# A nanobody against ferredoxin

The target was ferredoxin: MTHFVTDKCIKCKYTDCVEVCPVDCFYEGKNMLVINPDECIDCGVCIPECPVDAIVTDDSTKDIQDLGDELLTSEQKTFRLFYNINAEYSKKWPQITAKKQPLDTAEEYKEKKDKSIHFNENVEQSNADDY

The starting nanobody, with both chains numbered sequentially: QVQLQESGGGSVQAGGSLRLSCVASGSIFNISSMDWYRQAPGKQRELVAGILGESITEYGDFVKGRFTISRDNAKNTVYLQMDSLKPEDTAVYYCAAVVHDDDDDAEYYWGHGTQVTVSS

Folding the sequences together gives this model.
């Protein structure tokens, strides 16, 4: 059992959830956070802290992992996608242990739907990555 | 400033296989995903398969395990292995890439498309 961060976090990154996590299982990409499923203790305290309701349990995702895409709703496909994104990128992205300012785009993107296209696998920009 | 070039299309009998390739060039370091879409005459363009990062994949409902998307280690080439082809798969297949600019705004870049024709 674990939690994961959905596309609702993309281009918002409010980070309120980071402050309440007792095991520091959040990892930071350029425009969203992810949860490491191996580190999460399934306490759920982060869910109500997110202003955009981006954090969900994996309960609804377990039953659909092995189903063919034709059997899934659009929302289920998004949840499966982001469950897998959290599992992969929490092993690649740097840990975040303290709340930060939301992204400059947060207010613009907080109400937008279907933000998966904006997923960015990269971390905060560095000069080495630009070359 | 990303350019996409598809190859591998053609004609095949039902039940046959084709392998499509798409090579990205230009400012490829900001590509976050590469996808295959298709469009038959008079129909809307629809997702066939997408690959995000190294191995996270998604398929259109109609694929039902018949197609496989993959990406090379350099992340600038994607492949679509198409097996058990049906006449309904006849369409122009487009490669698409999602590219982020300096402001982290994502845009689609599209290839010119490659025709796939499946005869009964």
């Amino acid at each position: 059992m674990t939690h994961f961060v959905t596309d609702k976090c993309i281009k918002c990154k409010y980070t309120d959830c980071v402050e309440v996590c007792p095991v520091d299982c959040f990892y930071e990409g350029k425009n969203m956070l992810v949860i490491n499923p191996d580190e999460c203790i399934d306490c759920g305290v982060c869910i109500p802290e997110c202003p955009v309701d981006a954090i969900v349990t994996d309960d609804s995702t377990k039953d659909i992992q092995d189903l063919g895409d034709e059997l899934l709703t659009s929302e289920q496909k998004t949840f499966r996608l982001f469950y897998n994104i959290n599992a992969e990128y929490s092993k690649k992205w740097p840990q975040i242990t303290a709340k930060k300012q939301p992204l400059d785009t947060a207010e613009e993107y907080k109400e937008k739907k279907d933000k998966s296209i904006h997923f960015n696998e990269n971390v905060e920009q560095s000069n080495a990555d630009d070359y | 400033q990303v350019q996409l070039q598809e190859s591998g299309g053609g004609s095949v009998q039902a039940g046959g296989s084709l392998r499509l390739s798409c090579v990205a060039s230009g400012s490829i370091f900001n590509i976050s995903s590469m996808d295959w879409y298709r469009q038959a005459p008079g129909k809307q363009r629809e997702l066939v398969a997408g690959i995000l990062g190294e191995s996270i994949t998604e398929y259109g409902d109609f694929v039902k395990g018949r197609f496989t998307i993959s990406r090379d280690n350099a992340k600038n080439t994607v492949y679509l292995q198409m097996d058990s082809l049906k006449p309904e798969d006849t369409a122009v297949y487009y490669c698409a890439a999602v590219v982020h600019d300096d402001d982290d705004d994502a845009e689609y870049y599209w290839g010119h498309g490659t025709q796939v024709t499946v005869s009964s």

The structures and binding changes here were predicted by computation, not observed in experiments.

## CDR2 and CDR3

Now, when it came to leucine in place of the binder's Glu54, glycine in place of Ser55 and leucine in place of Tyr59, predicted binding got worse. Leu54 traded a salt bridge with the target's Lys92 for packing against Glu88, Tyr89 and Lys92, while Leu59 kept only a backbone hydrogen bond to the target's Asp69. Either loss might have mattered, and the starting design remained the parent.

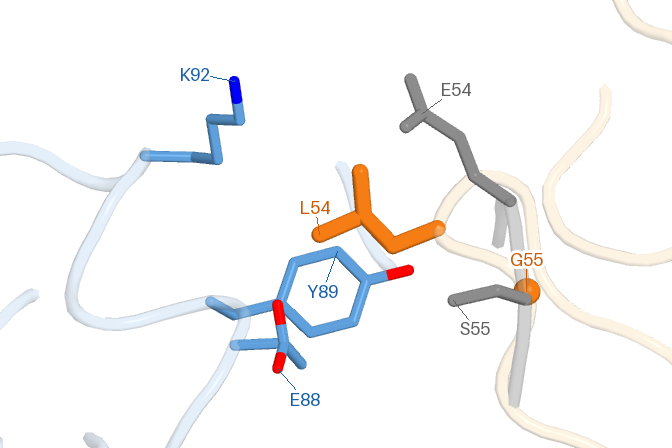
Leucine in place of Glu54 and glycine in place of Ser55 near the target's Glu88, Tyr89 and Lys92, with old side chains gray, new ones orange and target residues blue. Only one of the repeated predictions is pictured each time, with dashes for its possible hydrogen bonds; the text counts only contacts that most of the models share.

Tyrosine in place of His100 likely made a far looser binder, with no reliable pose. The histidine had rested against the target's His118 and Asn120 and hydrogen-bonded to the Phe119 backbone. Perhaps tyrosine's hydroxyl tip found no room.

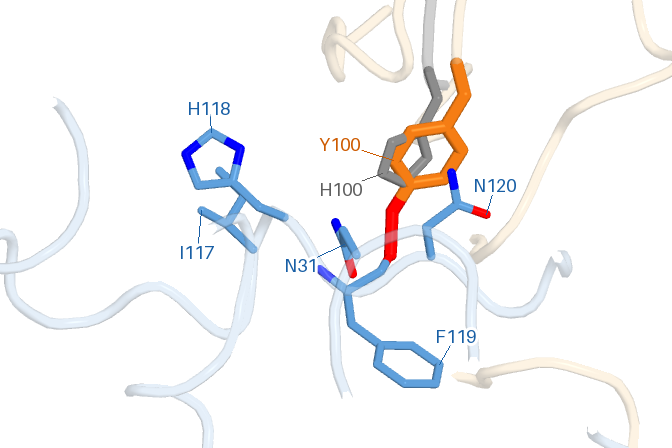
Tyrosine in place of His100, beside target residues Ile117 to Asn120.

With isoleucine in place of Gly53, leucine in place of Ile56 and phenylalanine in place of Tyr59, predicted affinity was far lower. Ile56 had lain against the target's Asn84, Ile85 and Glu88, but the variant's placement was too uncertain to single out a cause.

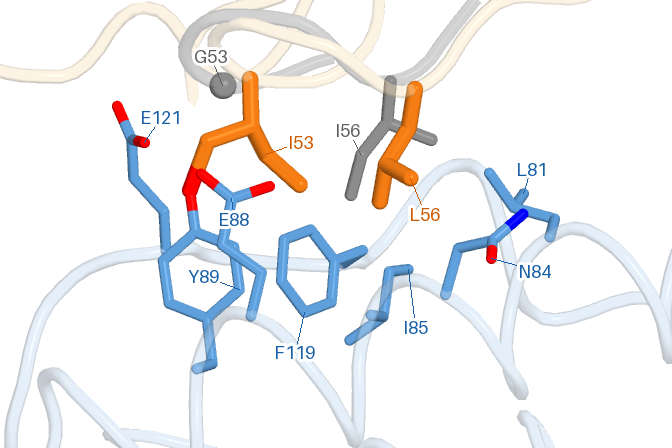
Leucine in place of Ile56 and isoleucine in place of Gly53, near the target's Ile85, Glu88 and Tyr89.

## CDR1 and the surrounding loops

The binding call for phenylalanine in place of Asn30 was a predicted gain. The asparagine had made no lasting contact, whereas the ring lay along the target's Asn120, Glu121 and Asn122. Even polar residues offer carbon surfaces, and covering them probably helped. This design became the parent.

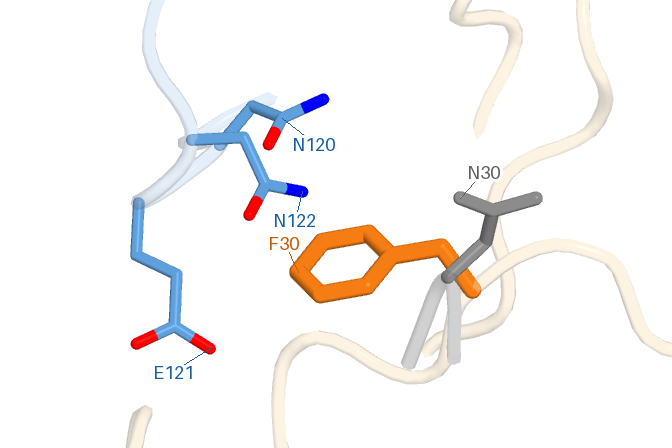
Phenylalanine in place of Asn30, by the target's Asn120, Glu121 and Asn122.

When the binder took alanine in place of Gly53, lysine in place of Glu58 and asparagine in place of Asp103, the complex was predicted to form much less readily. Lys58 removed a like-charge pairing with the target's Asp69 but found no steady partner, and the other two only grazed the target. The binder's Phe30 lost its packing, which may explain the drop.

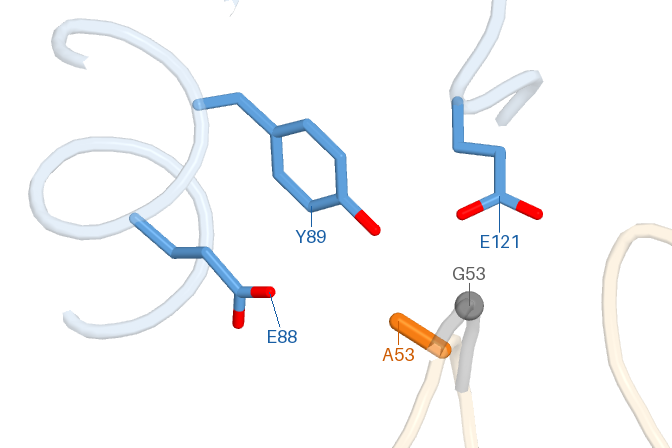
Alanine in place of Gly53, near the target's Glu88, Tyr89 and Glu121.

When it came to tryptophan in place of Leu52, isoleucine in place of Glu54 and glutamine in place of His100, modelled binding got far worse. Leu52 had sat against the target's hydrophobic Ile85 and Phe119, where tryptophan may have been too bulky, though no dependable pose emerged to check.

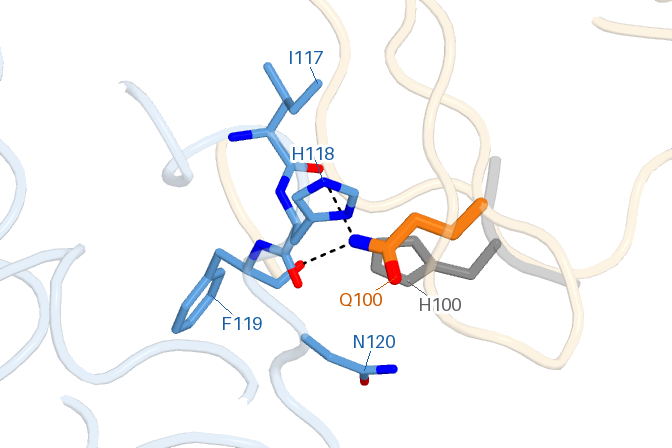
Glutamine in place of His100, beside target residues Ile117 to Asn120.

Lysine in place of Phe30, serine in place of Gly53 and glutamate in place of Asp103 likely loosened binding relative to the parent. Ser53 hydrogen-bonded to the target's Glu88, and the Glu103 backbone to its Lys11. Lys30, however, held no steady contact, so the new bonds apparently did not repay the lost ring.

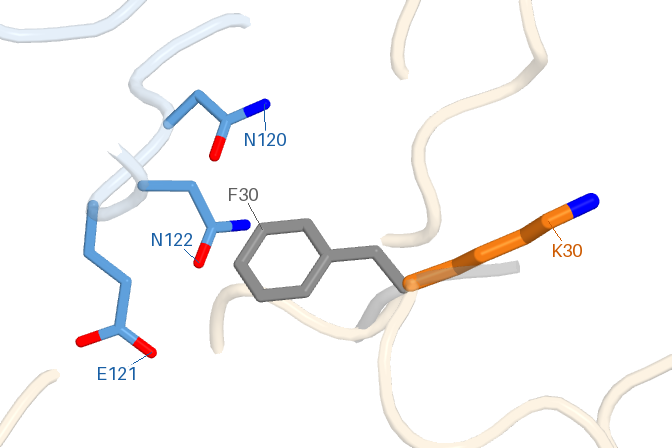
Lysine in place of Phe30, by the target's Asn120, Glu121 and Asn122.

For arginine in place of Phe30, tyrosine in place of Ile56 and tryptophan in place of Ala106, expected affinity was far lower. All three altered packing positions, including the small alanine against the target's Ile117 and His118. Without a trustworthy pose, their effects could not be separated.

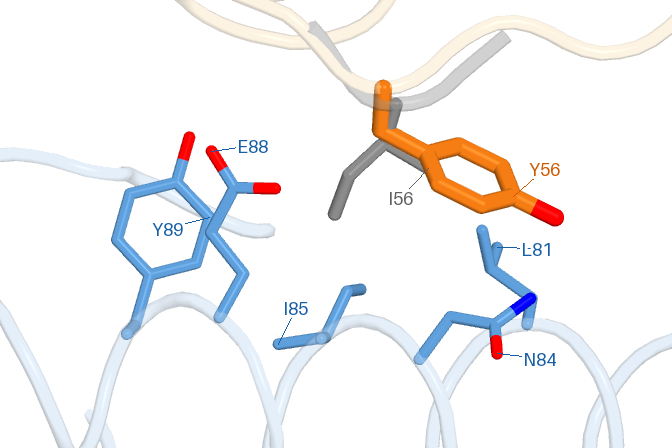
Tyrosine in place of Ile56, laid onto the parent's pose near the target's Asn84, Ile85 and Glu88.

## The CDR2 face

The computed binding call for threonine in place of Ile56 was a loss. Threonine hydrogen-bonded to the target's Glu88 but gave up isoleucine's packing on Ile85 and Glu88. This helix seemed to value nonpolar cover more than a polar bond.

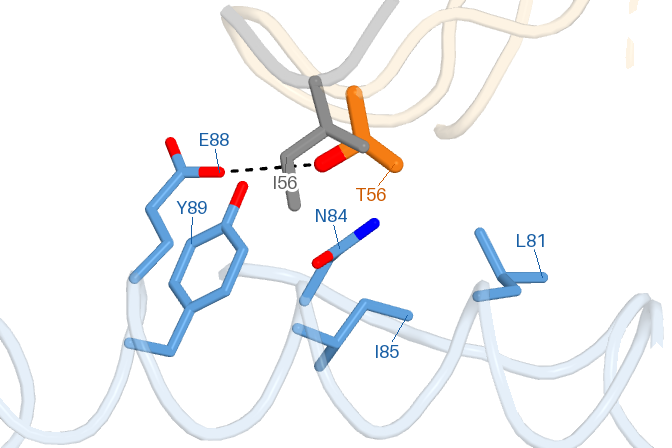
Threonine in place of Ile56, near the target's Ile85 and Glu88.

Given arginine in place of both Gly53 and Glu58, the complex was expected to form much less readily. Arg53 made a salt bridge with the target's Glu121, and Arg58 only brushed Asp69 and Arg80. The contacts did not explain so large a fall, though every variant replacing Gly53 had fared worse.

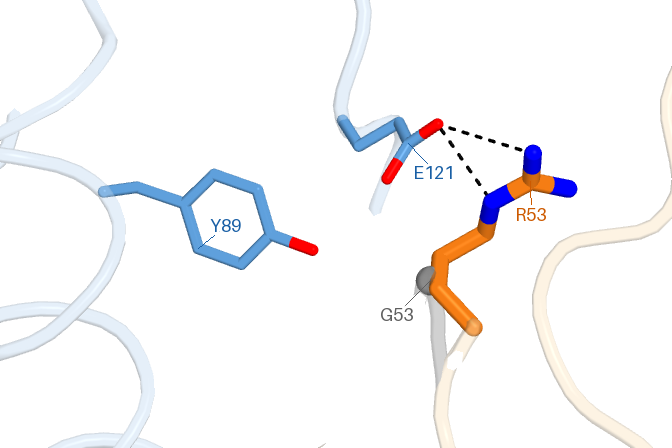
Arginine in place of Gly53, near the target's Tyr89 and Glu121.

## CDR3 and its neighbours

Now, with serine in place of Glu58 and phenylalanine in place of His100, predicted binding got better. Serine removed the negative charge near the target's Asp69. Phe100 lost histidine's hydrogen bond but packed against the target's His118, Phe119 and Asn120, perhaps fitting where tyrosine had not because it lacked the hydroxyl. Neither substitution was tested alone, and both passed into the new parent.

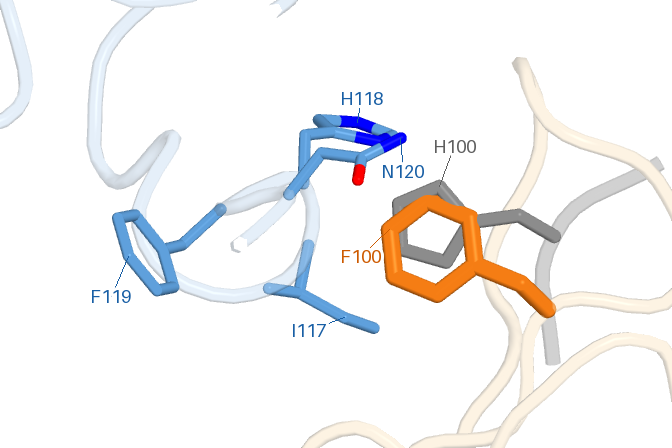
Phenylalanine in place of His100, beside the target's His118, Phe119 and Asn120.

Isoleucine in place of Val98, glycine in place of Ala106 and arginine in place of Tyr108 likely made a tighter binder. Ile98 kept the contact with the target's Ile117, which position 108 still only skimmed. Gly106 exchanged packing on Ile117 for a backbone hydrogen bond to the target's His118, and the binder's Asp105 settled against that histidine too. Glycine may have let the loop lie closer, but the credit was shared, and all three were carried forward.

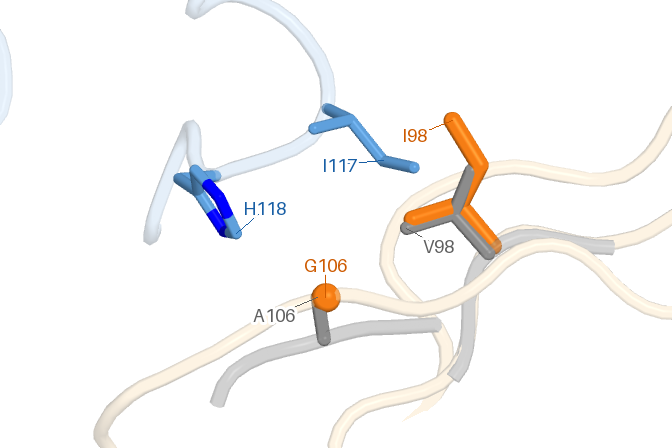
Glycine in place of Ala106 and isoleucine in place of Val98, by the target's Ile117 and His118.

With threonine in place of Ser32, glutamate in place of Ser58 and phenylalanine in place of Tyr59, predicted affinity was lower. Thr32, like serine, scarcely reached the target. Glu58 gained a salt bridge with the target's Arg80 but again sat near Asp69, which lost its backbone hydrogen bond with position 59 and its packing with the binder's Leu47. Charge repulsion may have unsettled this patch.

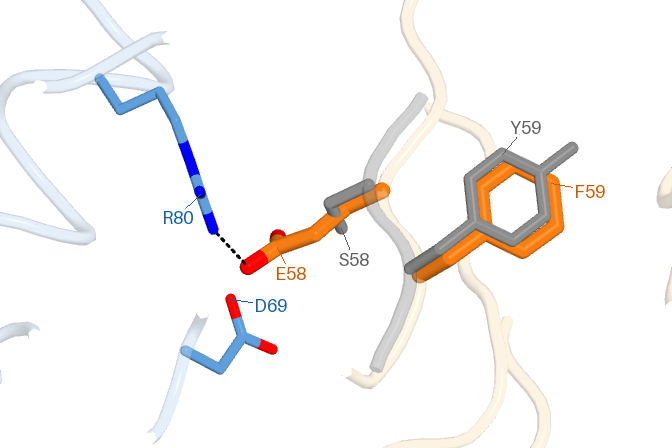
Glutamate in place of Ser58 and phenylalanine in place of Tyr59, near the target's Asp69 and Arg80.

The modelled binding call for leucine in place of Phe100 and asparagine in place of Asp105 was about no change. Leucine still packed on the target's His118 and Asn120, though not Phe119. Asn105 replaced a salt bridge to the target's Lys11 with hydrogen bonds to Lys11 and Tyr109. Neither ring nor charge looked essential, unless the effects cancelled, and the parent stayed.

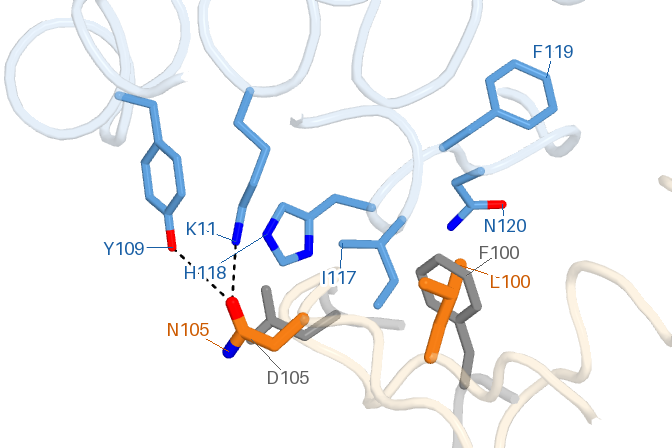
Leucine in place of Phe100 and asparagine in place of Asp105, near the target's Lys11, Tyr109, His118 and Asn120.

## CDR1 and CDR2

When the binder received tryptophan in place of Phe29 and glutamate in place of Ser32, the complex was predicted to form far less readily, and its pose became uncertain. The old residues had only grazed the target's Asn122 and Phe119, respectively, so lost contacts explained little. Added bulk or charge may have disturbed the fit.

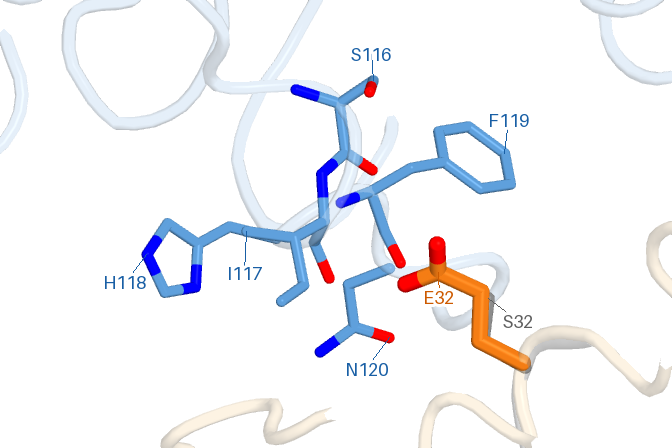
Glutamate in place of Ser32, laid onto the parent's pose near the target's His118, Phe119 and Asn120.

As for alanine in place of Phe30, predicted binding got far worse, leaving no convincing pose. A methyl group presumably could not cover the target's Asn120 and Glu121 as the ring had.

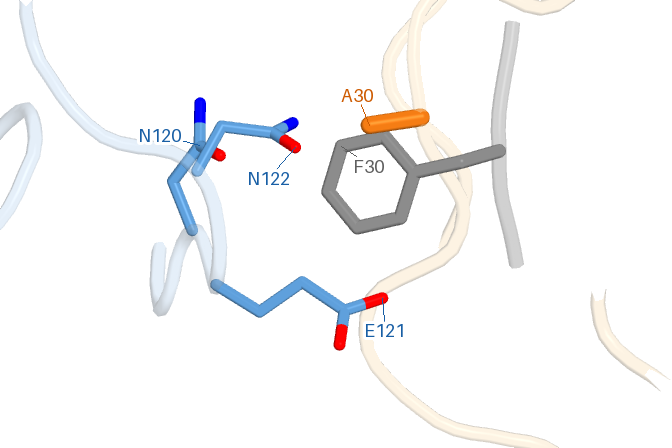
Alanine in place of Phe30, by the target's Asn120, Glu121 and Asn122.

Asparagine in place of Ile56 likely made a much looser binder than the parent. Packing on the target's Asn84, Ile85 and Glu88 faded to glancing contact, and the binder's Leu47 and Tyr59 lost their hold on Asp69. As with threonine, a polar group seemed a poor match for this helix surface.

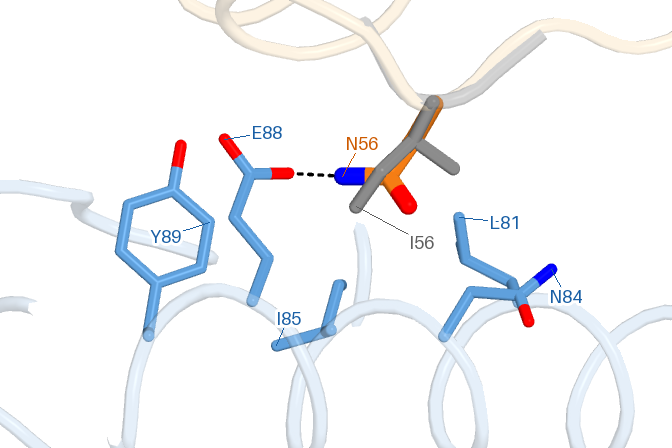
Asparagine in place of Ile56, near the target's Asn84, Ile85 and Glu88.

## What ferredoxin asks of a binder

The best design carried Phe30, Ser58, Ile98, Phe100, Gly106 and Arg108. It was predicted to bind far better than the start, with a confidently modelled interface.

Its sequence was: QVQLQESGGGSVQAGGSLRLSCVASGSIFFISSMDWYRQAPGKQRELVAGILGESITSYGDFVKGRFTISRDNAKNTVYLQMDSLKPEDTAVYYCAAIVFDDDDDGERYWGHGTQVTVSS

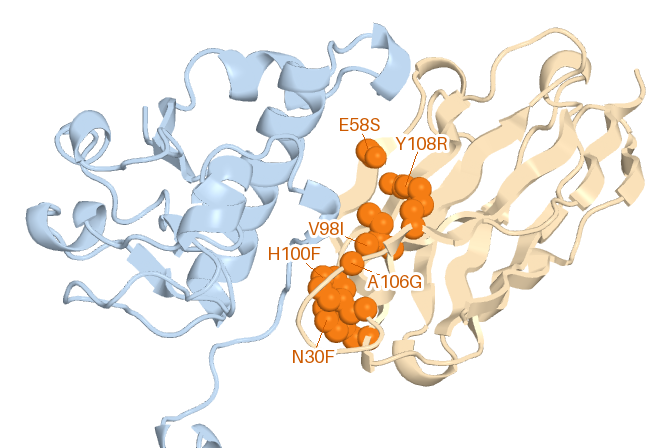
The final complex, with the target pale blue, the binder pale orange and side chains that differ from the start as orange spheres.

The predictions favored nonpolar cover of the target's stretch from Ile117 to Glu121: phenylalanine at binder position 30, isoleucine or valine at 98, and phenylalanine or perhaps leucine at 100. They also favored keeping Ile56 and Leu52 against the target's Ile85. The single substitutions spoke most clearly for Phe30 and Ile56.

With less certainty, they favored a small neutral residue at 58 near the target's Asp69, Tyr59 beside it, glycine at 53 and 106, and a polar partner at 105 for the target's Lys11. They argued against tyrosine at 100, shrinking Phe30 or making position 56 polar. New hydrogen bonds and salt bridges repeatedly failed to make up for lost packing.